An arginine stands out from a helix of the target, an HTH gntR-type domain-containing protein from Micromonosporaceae. Its charged tip can pair with acids, while its long stem offers a surface for nonpolar packing. Facing it is a 91-residue helical minibinder. All structures and binding effects here are computed predictions, not measurements.

Target sequence: MLDHQSGVPAWRQVADHLRGRIAAGDWPAGALISPTLRLMDEYGVGAATVRRAVRALQADGLVDYQHGIGIRVREPGTLRQVPVPRGCRTRARMPTAEERAEFGLADGVPVLVVMAGDLVKGVYPSDQVELVSR

Starting binder: MSEEEREEQLNAFGEELAEVLIKRGYDLDSALDESFEVAMDLFDELGIEEATEESIRDVYELIREEGYEFSYVNEDELLDILMEALRLMNA

Computed backbone of the complex, before any changes:
Amino acid sequence: MLDHQSGVPAWRQVADHLRGRIAAGDWPAGALISPTLRLMDEYGVGAATVRRAVRALQADGLVDYQHGIGIRVREPGTLRQVPVPRGCRTRARMPTAEERAEFGLADGVPVLVVMAGDLVKGVYPSDQVELVSR
Amino acid sequence: MSEEEREEQLNAFGEELAEVLIKRGYDLDSALDESFEVAMDLFDELGIEEATEESIRDVYELIREEGYEFSYVNEDELLDILMEALRLMNA
Repeated sequence: MLDHQSGVPAWRQVADHLRGRIAAGDWPAGALISPTLRLMDEYGVGAATVRRAVRALQADGLVDYQHGIGIRVREPGTLRQVPVPRGCRTRARMPTAEERAEFGLADGVPVLVVMAGDLVKGVYPSDQVELVSR
Repeated sequence: MSEEEREEQLNAFGEELAEVLIKRGYDLDSALDESFEVAMDLFDELGIEEATEESIRDVYELIREEGYEFSYVNEDELLDILMEALRLMNA
């Protein structure tokens, strides 16, 4: 199962294994993955290790946490939901070359910028993210 | 502390949290995810080694006031559950 002698942290090994299971269709798009307790038992790791692995999958855009329901595999063609704090403004602009490369943006796809006054709170790829009100 | 040491401490906390939830009659499949999510947010703010009953109460009140919604864990009990788990971990 996990290789404790590889030098690869347990949470990364769990994350990699979960990615493979999602790709293999063990949980189809829109389905809930196993709850934390089940993953803890399956991989022989604690809750924080599982959560760190799941957070990595969320960062990759593979799953979303649905509060009160669980961890859901994202539907192809749906956008990752990013909450916008109250009082923030949102704007679209064309990405810098670095942003385009980082997000894998096609020509003509803008970024969404969340601002509190003049402070940039976040920059998001417009074809991968949906900003939602809090 | 190192990230590895922090993860080990949070894993230990999670074991005690699970035991407290079982003792209080919760369905662990549902309740552990929800309660541990709150615990992680709380300990991101406080540091698990430095948490006290007073500091946990203060941060938990802020989390609650931000409109955090509870589907599986009784929010009136959650603070006591987290405090009990912390006490058991430190015993």

The arginine is the target's R51, initially met by E37, D41, F36 and M40 of the binder's second helix. Substitutions always refer to the binder, and each mutant is made from, and compared with, the best design so far.

## Mutant 1

E to I at position 34, with F to I at position 36, is expected to weaken binding greatly. No reliable bound arrangement emerges. Binder E34 has no stable contact to lose, but F36 lies against the target's A47, A48 and R51, which a shorter, branched side chain may cover poorly.

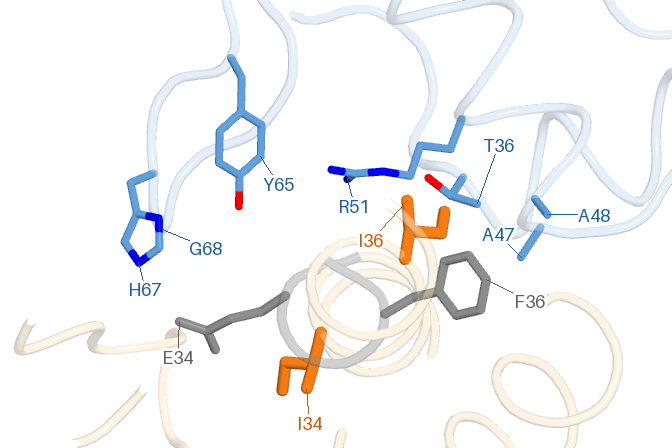
F36I and E34I overlaid on the earlier pose near target A47, A48 and R51, with old side chains gray, new ones orange and target residues blue. Dashes in these pictures mark polar contacts in a single prediction; the description keeps to bonds found in a majority of the models.

## Mutant 2

E to K at position 7, with E to D at position 34, seems to hurt predicted binding badly. The binder's placement becomes uncertain. In its first helix, E7 hydrogen-bonds to target T49 and pairs with R52, so lysine would put like charges together.

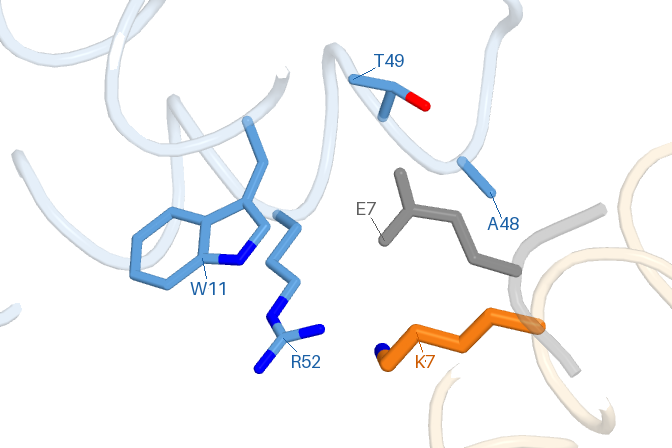
E7K overlaid on the earlier pose near target T49 and R52.

## Mutant 3

With E to A at position 7, D to L at position 29 and E to L at position 69, modelled recognition is far poorer. No convincing complex forms. Salt bridges from binder E7 to target R52 and from D29 to target R38 become impossible, a plausible cause, although the substitutions cannot be separated.

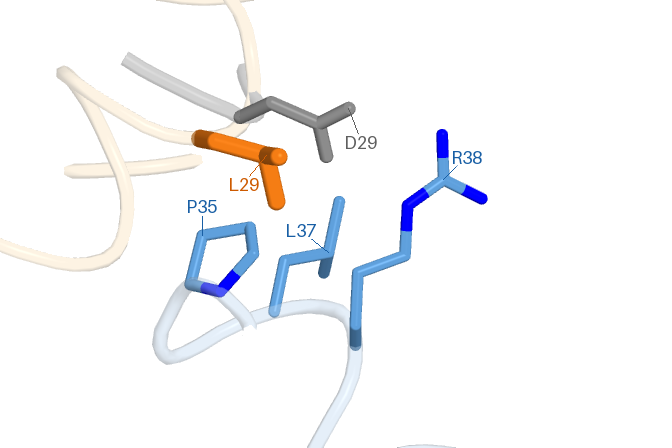
D29L overlaid on the earlier pose near target P35, L37 and R38.

## Mutant 4

Against the best design so far, E to I at position 7 with F to L at position 36 is predicted to make a much poorer binder. Its position is unresolved. Isoleucine cannot reproduce the polar bonds to target T49 and R52, and leucine offers less surface than the ring it replaces.

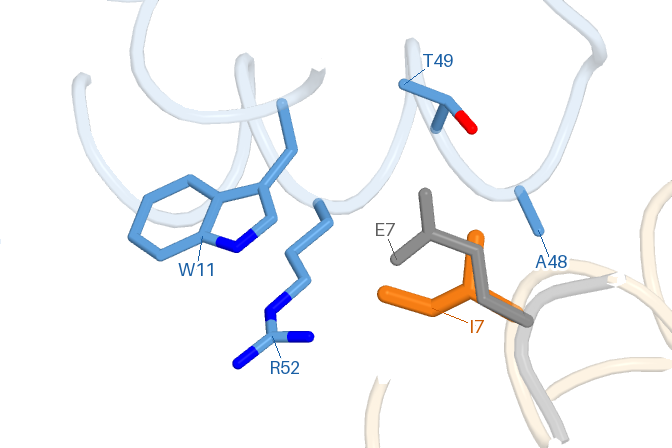
E7I overlaid on the earlier pose near target T49 and R52.

## Mutant 5

In the presence of L to Y at position 10 and E to D at position 37, predicted binding appears sharply diminished. No dependable fit is found. Binder L10 only grazes target A48, where tyrosine may be too bulky, and the shorter acid may fall short of target R51.

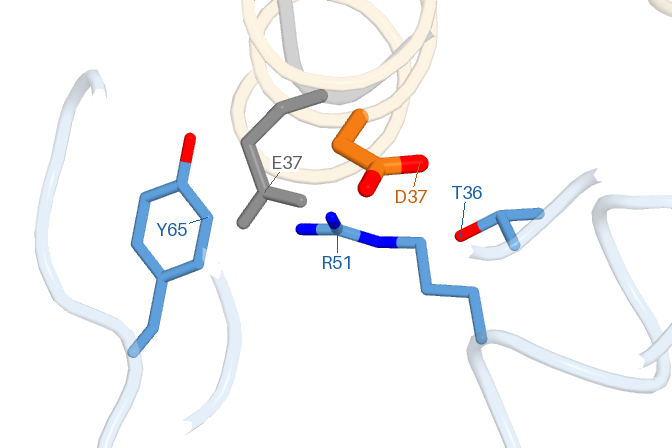
E37D overlaid on the earlier pose near target R51 and Y65.

## Mutant 6

N to G at position 11, with D to L at position 33, is expected to weaken binding severely. The model cannot place this mutant with confidence. Binder N11 hydrogen-bonds to the target backbone at A47, A48 and T49, and D33 does so at T36. Neither replacement has a side chain capable of such bonds.

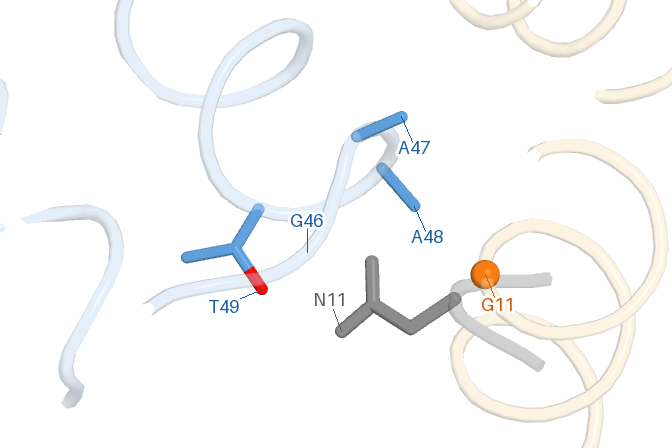
N11G overlaid on the earlier pose near target G46 to T49.

## Mutant 7

L to W at position 32, with E to T at position 69, seems very damaging to predicted binding. No clear binding mode remains. Binder L32 rests on target L37, where tryptophan may be oversized. Threonine could also disturb the binder loop whose backbone bonds to target H67.

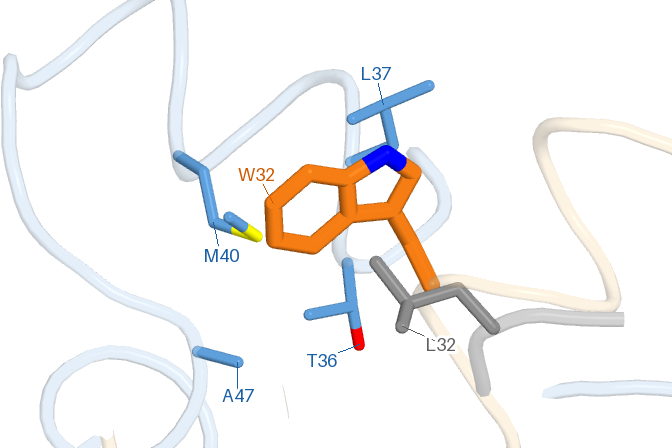
L32W overlaid on the earlier pose near target T36, L37 and A47.

## Mutant 8

With E to P at position 3, L to F at position 32 and S to K at position 71, modelled recognition is better. Binder F32 keeps leucine's contact with target L37 and extends to T36 and A47. Proline gives up a salt bridge to target R52, and K71 only brushes target G68, against which serine rested. The broader packing is the likeliest benefit, but all three substitutions go forward together.

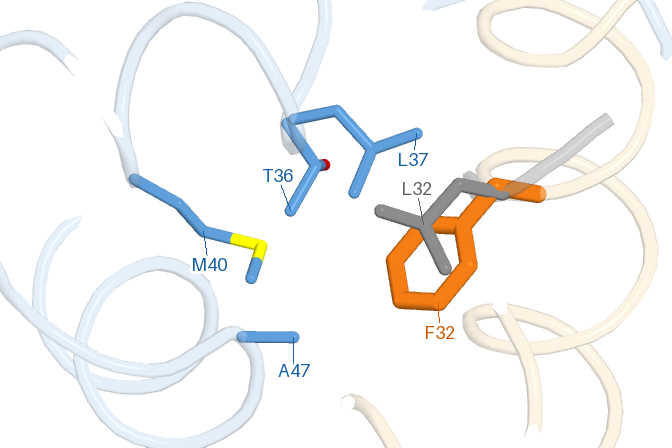
L32F beside target T36, L37, M40 and A47.

## Mutant 9

L to V at position 28, with E to W at position 37, is predicted to make a far poorer binder. No trustworthy complex results. Binder L28, which leans on target L37, is shortened, and the salt bridge from E37 to target R51 is removed. Neither can be blamed alone.

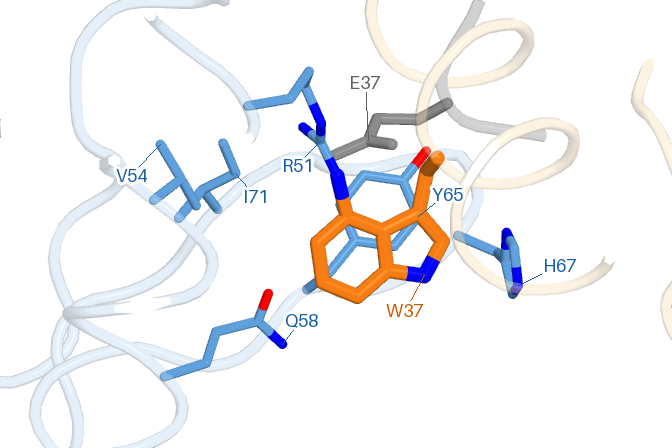
E37W near target R51, V54, Y65 and I71.

## Mutant 10

Given E to W at position 37 and R to K at position 64, computed binding appears greatly diminished. The binder's placement is again doubtful. Tryptophan cannot form the salt bridge to target R51, while R64, in the binder's third helix, has no lasting target contact.

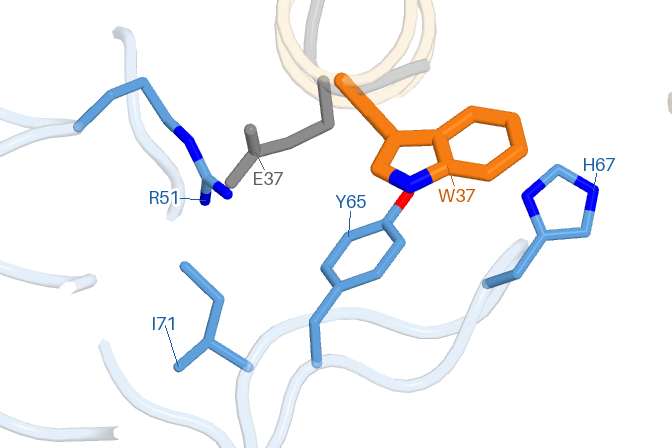
E37W near target R51, Y65, H67 and I71.

## Mutant 11

E to V at position 45, with E to I at position 69, is expected to weaken binding considerably. The binder shifts, losing the salt bridge from E45 to target R134 and the backbone bond from position 69 to target H67. Its E34 gains hydrogen bonds around target H67, but E7 and N11 lose part of their hold, apparently a poor exchange.

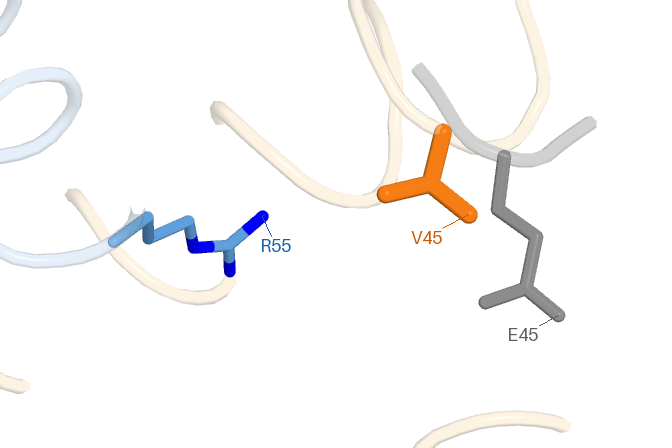
E45V near target R55, with the old binder overlaid on the new pose.

## Mutant 12

E to W at position 37, with M to A at position 89, seems to help predicted binding. The tryptophan retains glutamate's packing on target R51 and Y65, reaches V54 and I71, and hydrogen-bonds to T36. This wider coverage plausibly repays the lost salt bridge. Binder position 89 has no steady target contact before or after, and the contacts do not explain why W37 fares so differently in mutants 9 and 10. Both substitutions are kept.

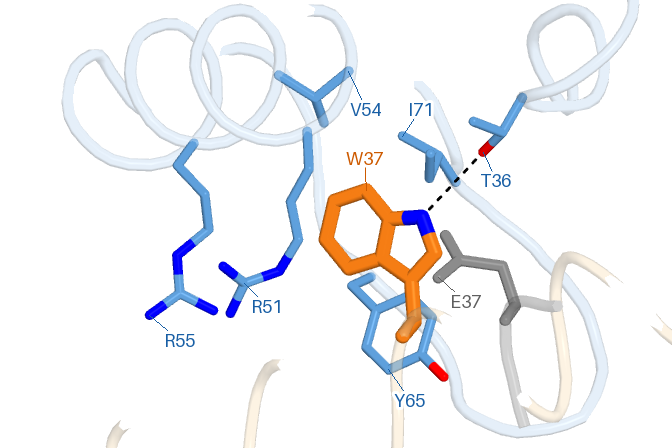
E37W among target T36, R51, V54, Y65 and I71.

## Mutant 13

With W to Y at position 37 and V to A at position 38, modelled recognition is poorer. Tyrosine still meets target R51, Y65 and I71, but loses V54 and the hydrogen bond to T36, suggesting a less complete fit. Alanine lacks valine's contact with target H67.

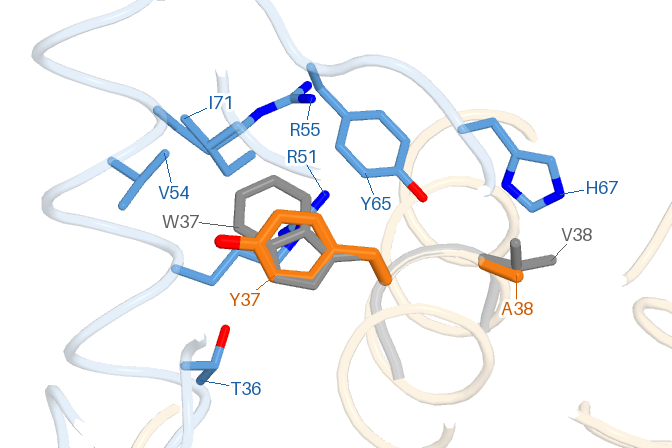
W37Y and V38A near target T36, R51, V54, Y65 and H67.

## Mutant 14

D to Y at position 33, with F to W at position 36, is predicted to make a much poorer binder. No credible arrangement is found. Tyrosine is unlikely to reproduce aspartate's short-range hydrogen bonds to target T36, and tryptophan may crowd target A47 and A48.

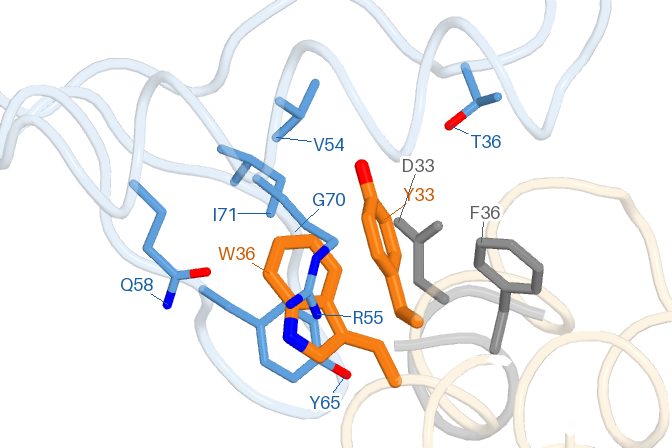
D33Y and F36W near target T36, V54 and Y65.

## Mutant 15

In the presence of L to V at position 28 and V to A at position 38, predicted binding appears enhanced. Binder V28 still rests on target L37, now joined by A18, while A38 only skims target H67. Binder E7 also packs against target A48, and the backbone of binder M40 bonds to R51. Smaller side chains may let the helices settle closer, and both are kept. In hindsight, tyrosine is the likelier liability in mutant 13.

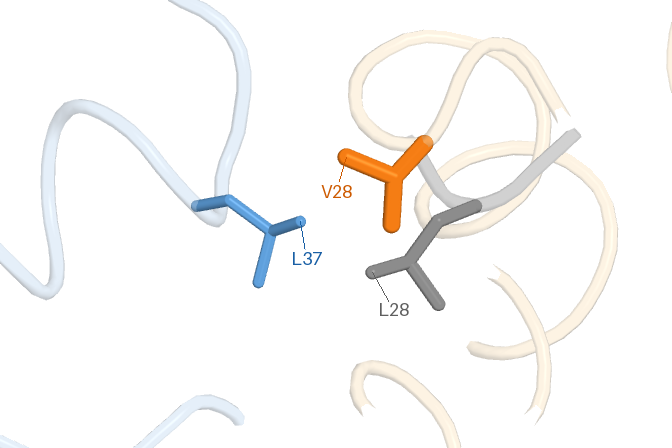
L28V beside target L37.

## Mutant 16

P to E at position 3, W to E at position 37 and K to Y at position 71 are together expected to weaken binding greatly. The binder finds no assured position. Losing the tryptophan's broad packing is a plausible cause, although K71, now hydrogen-bonded to the backbone of target G68, is also removed.

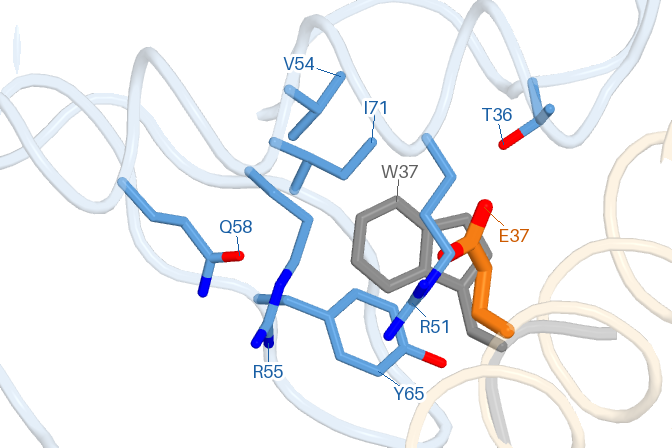
W37E overlaid on the earlier pose near target R51, V54, Y65 and I71.

## Mutant 17

P to Y at position 3, E to P at position 45 and F to Y at position 70 seem to hurt predicted binding badly. Binder Y3 makes no stable contact, and Y70 scarcely reaches target H67, on which phenylalanine rested. Proline, which may distort the second helix, trades packing on target P85 and the R134 salt bridge for contact with K121. Binder E7 also loses its pairing with target R52.

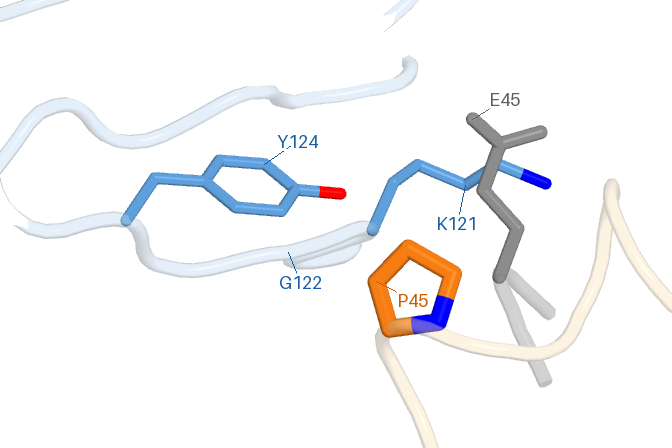
E45P near target K121, G122 and Y124, with the old binder overlaid on the new pose.

## What the target wants

The best design overall is mutant 15, predicted to bind far better than the start and with a confidently modelled interface.

Final binder: MSPEEREEQLNAFGEELAEVLIKRGYDVDSAFDESFWAAMDLFDELGIEEATEESIRDVYELIREEGYEFKYVNEDELLDILMEALRLANA

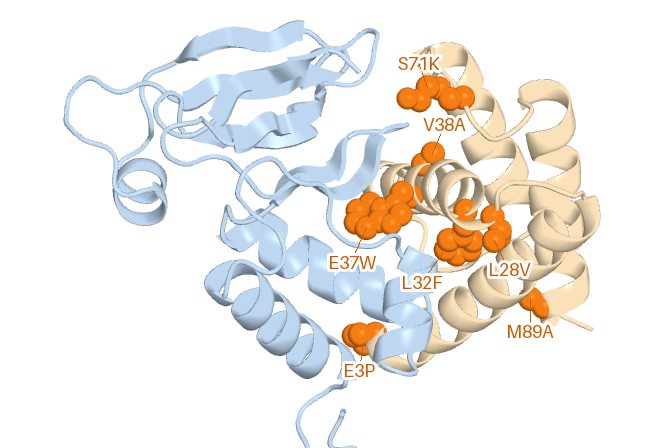
The final complex, with the target pale blue, the binder pale orange and side chains that differ from the start as orange spheres.

The predictions favor a nonpolar core on the binder's second helix: F32 and V28 against target L37, F36 over target A47 and A48, and W37 spanning target R51, V54, Y65 and I71. The tryptophan's benefit depends on the accompanying sequence.

Around this core, they favor acids facing the target's arginines: E7 at R52, D29 at R38, D41 and D44 at R51, and E45 and E66 at R134. Compact polar side chains at binder positions 11 and 33 suit the exposed target backbone, and the binder's loop at 68 to 71 holds the target's H67 and G68.

The predictions argue against removing the acid at binder position 7 or 45, replacing N11, D33 or E69, resizing F36, or enlarging position 32 to tryptophan. Since every mutant combines substitutions, each of these preferences remains an inference.